# Shaping a minibinder against a Sulfurovum nucleotidyltransferase domain

The binder covered a surface built mainly from one target helix, where phenylalanine and leucine side chains lay among charged residues, with a glycine-containing loop leading into it. The target was a polymerase beta nucleotidyltransferase domain-containing protein from Sulfurovum.

Target sequence: MKQTIQHIVRILESAKKQYEEEGIRIIGIFGSYARGTEDRYSDIDIAYIVDHTVFDQKFKGGFAKLLRLEEIKSELQQYLHRKVDLVPFNGGNDRLVQRMKQEMVYV

The starting design, a helical minibinder of 79 residues: MEELLEEFLEELEENEEEVEEMIRLVATRPRGKRVFERIIKRVEELAEEAEEADDPRVDFYARALEILERILKEVEERQ

Predicted complex (target, then binder):
Amino acid sequence: MKQTIQHIVRILESAKKQYEEEGIRIIGIFGSYARGTEDRYSDIDIAYIVDHTVFDQKFKGGFAKLLRLEEIKSELQQYLHRKVDLVPFNGGNDRLVQRMKQEMVYV
Amino acid sequence: MEELLEEFLEELEENEEEVEEMIRLVATRPRGKRVFERIIKRVEELAEEAEEADDPRVDFYARALEILERILKEVEERQ
Repeated sequence: MKQTIQHIVRILESAKKQYEEEGIRIIGIFGSYARGTEDRYSDIDIAYIVDHTVFDQKFKGGFAKLLRLEEIKSELQQYLHRKVDLVPFNGGNDRLVQRMKQEMVYV
Repeated sequence: MEELLEEFLEELEENEEEVEEMIRLVATRPRGKRVFERIIKRVEELAEEAEEADDPRVDFYARALEILERILKEVEERQ
């Protein structure tokens, strides 16, 4: 595993517990960083799953939930010093899901 | 994201006044306003996808956009 991806994994592992307590489960990294083809302008693509039984209790209303996700994205960008794209693993088209599964670096 | 966004849009339709108040409180801050602008962009993308697919949900997204853009204009006028 490349030094860059190893560094990202370590940061995500340390942050993972807090987010899971809120109902956001970080699954892993996909895209250019997972393939090792990233450049200086590449976003870090991070996959997540929502545990609605926890998340919906902590965050009342759809706007509060969307706001919290953007805050998590911002926190991860601060930790990683790179732009981050949070992508739901249980949504999107079949092609995206297939690509995510093929290249995922699980955390 | 699409699931949570759909949930939010349904809340907006059902409880417009309450949702508007929450958005106004958050969007007076630069970070909150940027989040709100991202939400509008995502709904625009969903409307375009629905139109391309002849999905009747395009009308739902269009109504939501009308409300969201009005709120954004009001927030910008209060600065």

All structures and binding effects described here were computed, and none was measured. Each variant was made from the current lead, the best design up to that point, and compared with it.

## Valine 26 to glutamine, glutamate 45 to arginine

Under these swaps, predicted affinity moved upward, and both were carried forward. In the binder's second helix, Val26 had rested against target Phe63 and Leu67, whereas Gln26 kept only Phe63. Position 45, in the third helix, had no lasting target contact with either side chain. The contacts did not explain the gain, and neither swap could be credited alone.

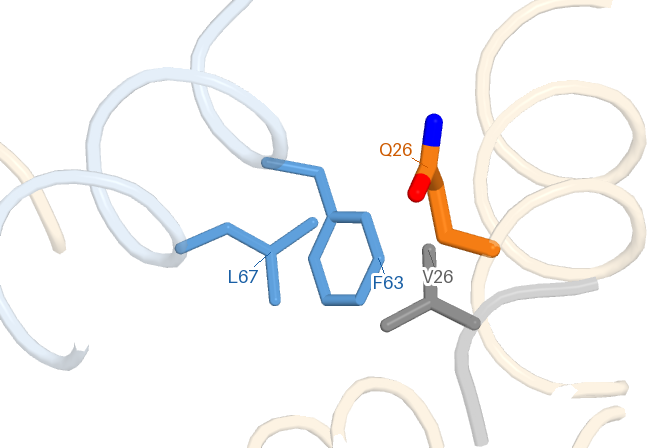
Valine 26 to glutamine, with the old side chain in gray, the new one in orange and target Phe63 and Leu67 in blue. Only one of the repeated predictions is pictured each time, with dashes for its possible hydrogen bonds; the text goes by what most predictions agree on, which may be fewer bonds.

## Glutamate 7 to tyrosine

In the modelled complex, this swap was roughly affinity-neutral and was not kept. Glu7, in the binder's first helix, had formed a salt bridge with target Lys65. Tyrosine lay against target Gly62 instead, and binder Met1 lost its backbone hydrogen bond to target Tyr48. The new packing may have offset the lost polar interactions.

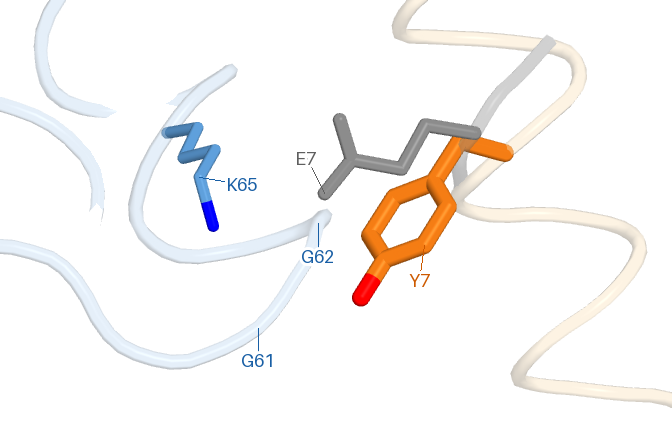
Glutamate 7 to tyrosine, beside target Gly61, Gly62 and Lys65.

## Leucine 4 to phenylalanine

The prediction flagged an affinity gain, and this variant became the current lead. Leu4, in the binder's first helix, had only grazed target His52, Phe55, Lys65, Leu66 and Leu69. Phenylalanine packed against all of them and reached Val50, suggesting that its larger ring filled a mostly hydrophobic hollow. Nearby contacts shifted too: binder Glu3 gained a hydrogen bond to target His52, while binder Met1 traded target Tyr48 and Leu69 for Leu66.

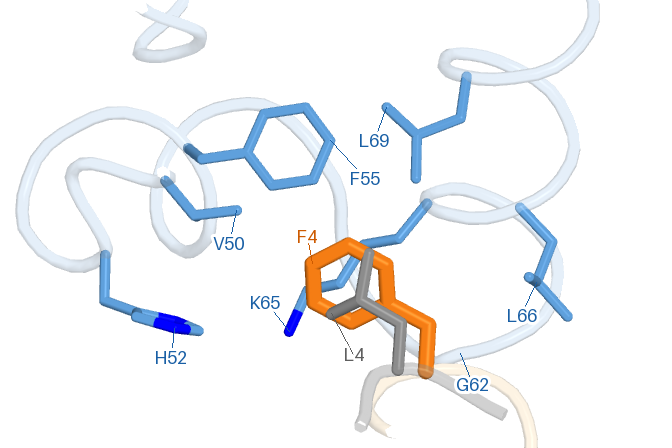
Leucine 4 to phenylalanine, among target Val50, His52, Phe55, Lys65, Leu66 and Leu69.

## Methionine 1 to tryptophan, glutamate 11 to glutamine

The sequence containing these swaps was predicted to bind far more loosely and was dropped. At the binder's tip, Trp1 still touched target Leu66. In its first helix, Gln11 preserved both the packing against target Gly61 and the hydrogen bond to the Gly62 backbone. The contacts offered no explanation. Losing the negative charge may have mattered, but so may the bulky tryptophan.

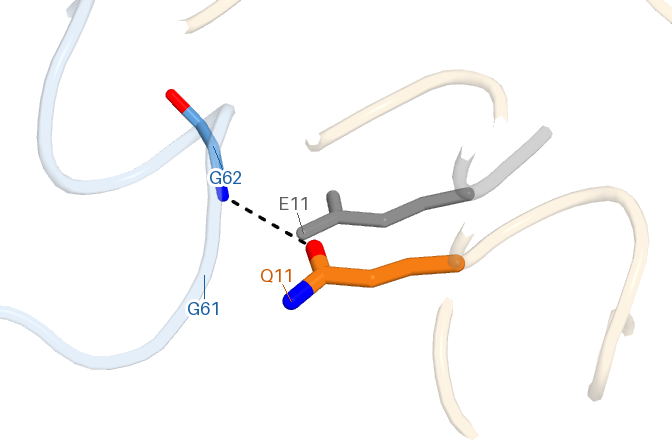
Glutamate 11 to glutamine, beside target Gly61 and Gly62.

## Glutamate 11 to leucine

In this variant, computed recognition of the target was far poorer, so the lead kept Glu11. A leucine side chain cannot hydrogen bond, and this one held neither target Gly61 nor Gly62. Binder Phe36 also lost target Phe63. Because Gly62 began a target helix, where exposed backbone amides generally welcome a negative charge, the swap probably removed a well-placed polar anchor.

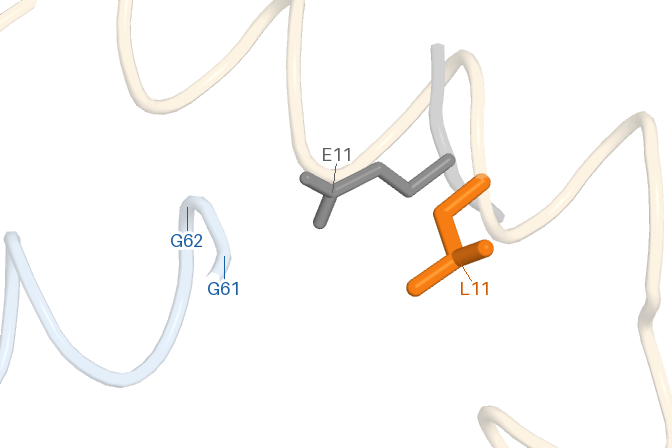
Glutamate 11 to leucine, beside target Gly61 and Gly62.

## Phenylalanine 36 to arginine

With this swap applied, binding was expected to persist about unchanged, and the lead stood. Both side chains reached from the binder's third helix to target Phe63. Arginine's long hydrocarbon stem may have substituted for the ring.

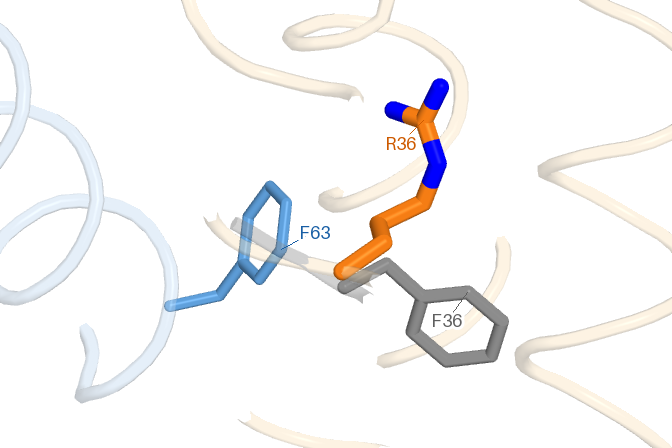
Phenylalanine 36 to arginine, beside target Phe63.

## Phenylalanine 4 to serine, glutamine 26 to methionine

Under this pair, predicted affinity fell steeply, and neither swap was kept. The binder could not be placed reliably on the target, so its new contacts were unknown. Small, polar serine plausibly vacated the hollow that binder Phe4 had filled, although the swap at position 26, previously against target Phe63, could have contributed.

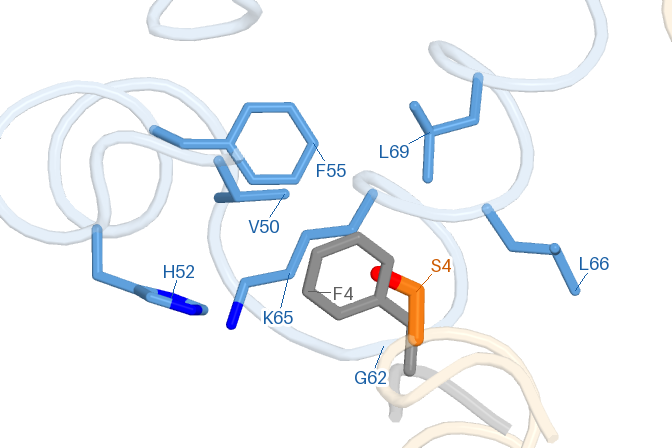
Phenylalanine 4 to serine, with target Val50, His52, Phe55, Lys65, Leu66 and Leu69.

## Isoleucine 39 to asparagine, lysine 73 to arginine

For the modelled complex, this variant was affinity-reducing and was set aside. Ile39, in the binder's third helix, had packed against target Phe63 and Leu66, but asparagine merely brushed Leu66. Binder position 73, in the fourth helix, made no stable contact before or after. Binder Met1 regained target Tyr48 and Leu69, while binder Arg34 lost its salt bridge to target Glu70. A polar amide facing hydrophobic side chains was the likelier cause, though it was not tested alone.

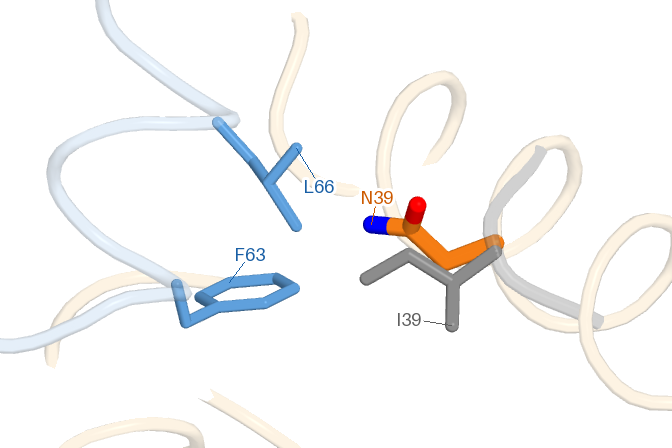
Isoleucine 39 to asparagine, beside target Phe63 and Leu66.

## Glutamate 3 to serine, valine 35 to tryptophan

The prediction flagged an affinity loss, leaving the lead unchanged. In the binder's first helix, Ser3 lacked glutamate's hydrogen bond to target His52. In its third, Trp35 met the same target residues as valine had: Phe63, Leu66, Leu67 and Glu70. The second helix gained some packing, but losses elsewhere included the salt bridge from binder Arg34 to target Glu70. The missing hydrogen bond, the added bulk or both could have been responsible.

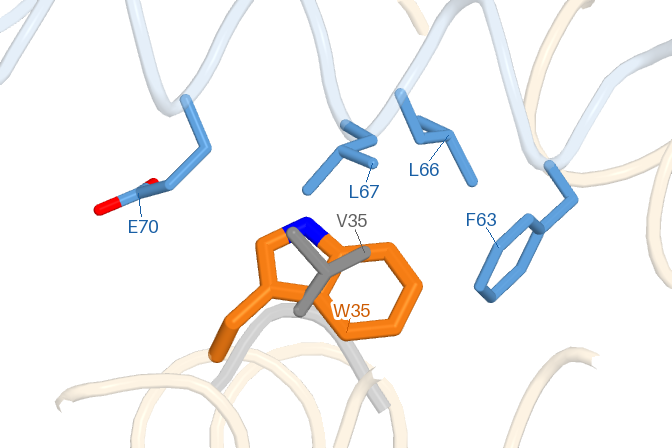
Valine 35 to tryptophan, with target Phe63, Leu66, Leu67 and Glu70.

## Phenylalanine 4 to aspartate, isoleucine 39 to aspartate

This sequence was predicted to bind much more loosely and was discarded. No dependable bound arrangement emerged. Both original side chains had covered hydrophobic target surface, including Leu66, and burying carboxylates there would probably have carried a heavy cost in lost hydration. Their separate shares were unknown.

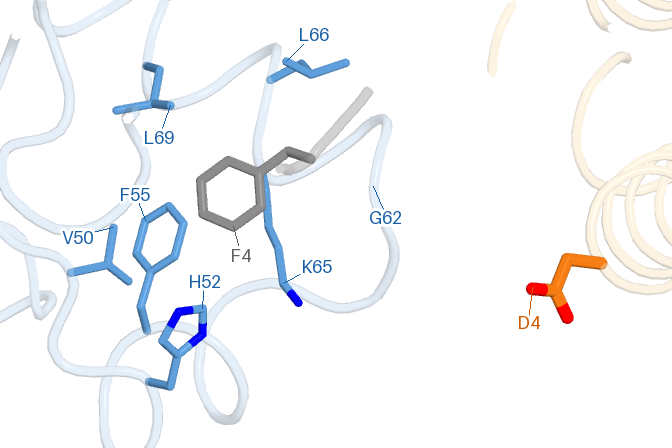
Phenylalanine 4 to aspartate, laid onto the earlier design's pose, with target Val50, His52, Phe55, Lys65, Leu66 and Leu69.

## Phenylalanine 4 to tryptophan

In this variant, modelled recognition was far poorer, and the lead retained Phe4. Tryptophan kept target Lys65, Leu66 and Leu69 but lost Val50, His52 and Phe55. The hydrogen bond from binder Glu3 and the salt bridge from binder Arg34 also disappeared, and new packing elsewhere did not compensate. The double ring was apparently too large to sit where phenylalanine had.

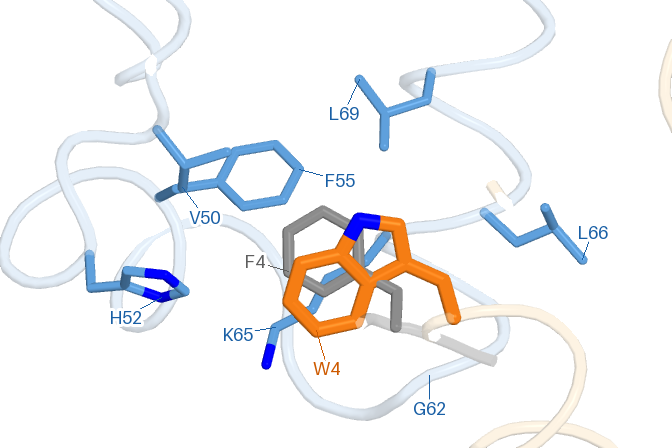
Phenylalanine 4 to tryptophan, with target Val50, His52, Phe55, Lys65, Leu66 and Leu69.

## Arginine 31 to alanine

When this swap was applied, binding was expected to strengthen, and the variant became the current lead. In the binder's third helix, Arg31 had leaned on target Glu71 without forming a salt bridge, whereas Ala31 touched target Glu70. A small, helix-favoring residue may have settled more easily here than a long, flexible one, despite the acidic surroundings.

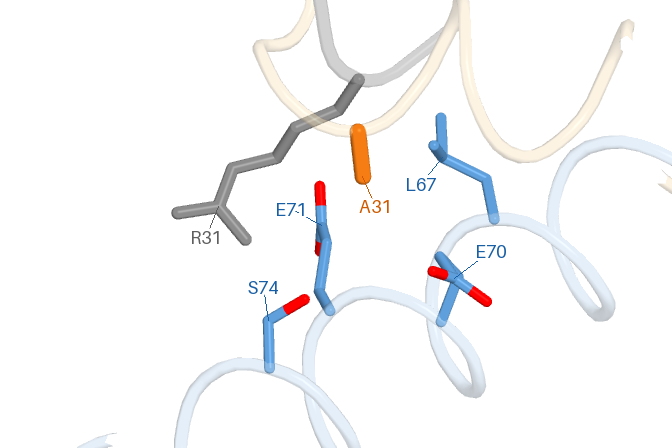
Arginine 31 to alanine, near target Leu67, Glu70, Glu71 and Ser74.

## Phenylalanine 8 to leucine, glycine 32 to alanine

Under these swaps, computed affinity rose, and both entered the lead. Leu8, in the binder's first helix, covered target Gly62 and Phe63 as phenylalanine had. Ala32, in its third helix, skimmed target Phe63 and Leu67 as lightly as glycine had. The contacts left the gain unexplained; a better fit by leucine and a steadier helix with alanine were both possible.

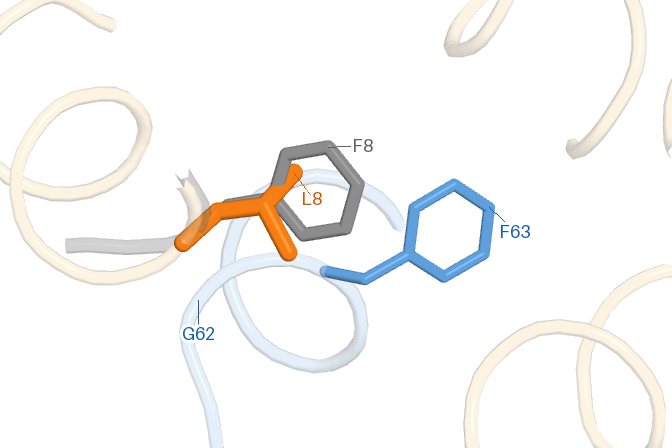
Phenylalanine 8 to leucine, beside target Gly62 and Phe63.

## Leucine 25 to glutamate, aspartate 54 to glycine

In the predicted complex, this pair was about affinity-neutral and was not adopted. Binder position 25, in the second helix, and position 54, in a loop, had no persistent target contact before or after, which probably explained the indifference.

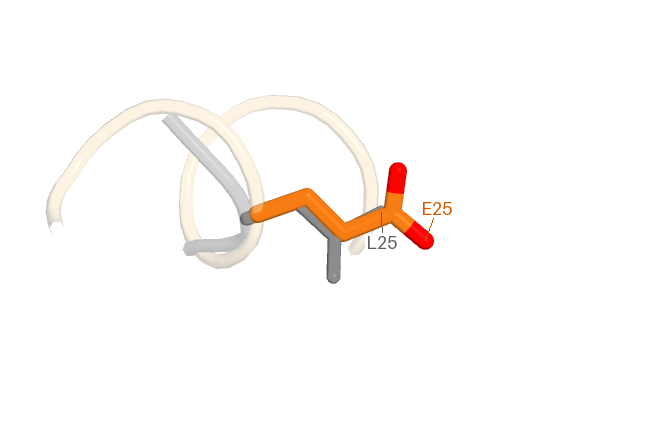
Leucine 25 to glutamate, with no target residue near enough to draw.

## Leucine 8 to glutamate, arginine 34 to asparagine

An affinity loss was predicted for this variant, and the lead stood. Binder Glu8 kept leucine's contacts and added hydrogen bonds to the backbone of target Gly62 and Phe63. In the binder's third helix, Asn34 still touched target Glu70, but a hydrogen bond replaced the salt bridge. Binder Glu11 also stopped packing against target Gly61. The new bonds may not have repaid the cost of partly burying a charge, giving up an ion pair, or both.

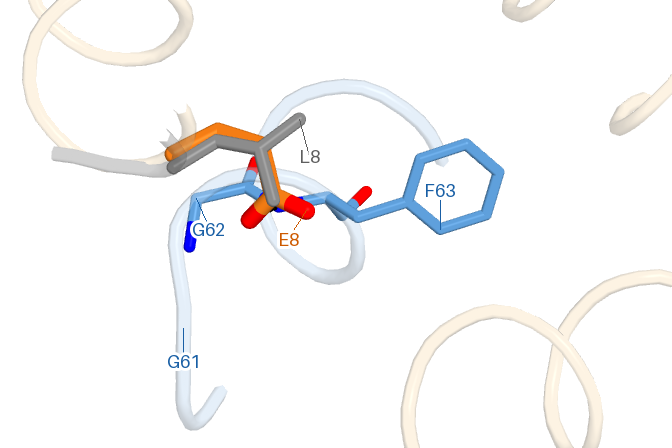
Leucine 8 to glutamate, beside target Gly61, Gly62 and Phe63.

## Glutamate 11 to aspartate

The sequence containing this swap bound with about the same predicted tightness, so the lead kept Glu11. The shorter aspartate lost the packing against target Gly61 but preserved the hydrogen bond to the Gly62 backbone. Read alongside the glutamine and leucine variants, this suggested that the carboxylate mattered more than side-chain length.

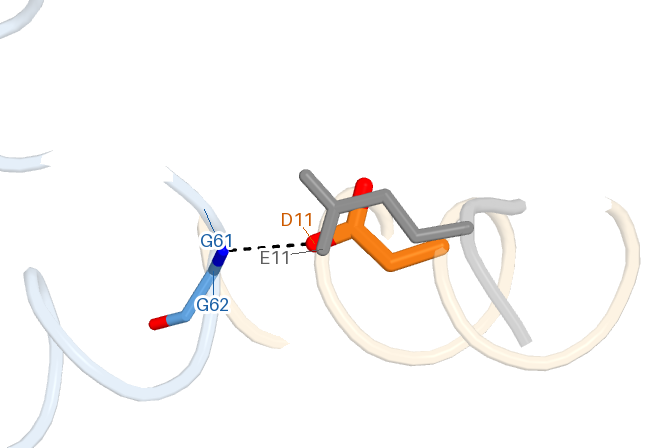
Glutamate 11 to aspartate, beside target Gly61 and Gly62.

## The resulting design

The best design overall: MEEFLEELLEELEENEEEVEEMIRLQATRPAAKRVFERIIKRVERLAEEAEEADDPRVDFYARALEILERILKEVEERQ

It carried valine 26 to glutamine, glutamate 45 to arginine, leucine 4 to phenylalanine, arginine 31 to alanine, phenylalanine 8 to leucine and glycine 32 to alanine. It was predicted to bind far better than the starting design, with a confidently modelled interface.

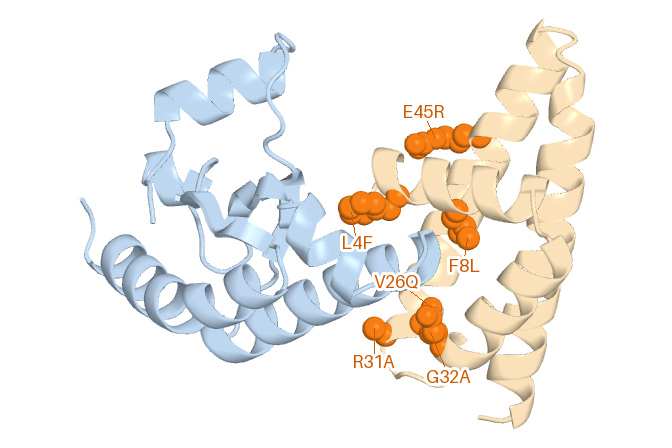
The whole final complex, with the target in pale blue, the binder in pale orange and side chains differing from the start as orange spheres.

## What this target wanted from a binder

The predictions most clearly favored phenylalanine at binder position 4, against target Val50, His52, Phe55, Lys65, Leu66 and Leu69, and an acidic residue at position 11, hydrogen bonded to the target's Gly62 backbone. They also preferred alanine to arginine at position 31.

The best model covered the hydrophobic face around target Phe63, Leu66 and Leu67 with the binder's aliphatic Leu8, Val35 and Ile39, although these positions were only varied alongside others. Position 36 accepted phenylalanine or arginine. Salt bridges bordered this core: binder Glu7 with target Lys65, binder Arg34 and Arg38 with target Glu70, and binder Arg29 with target Glu71.

The predictions argued against tryptophan at position 4 and leucine at position 11. Less directly, the paired swaps cautioned against polar or charged residues in the hydrophobic core, extra bulk at position 35 and loss of the Arg34 salt bridge.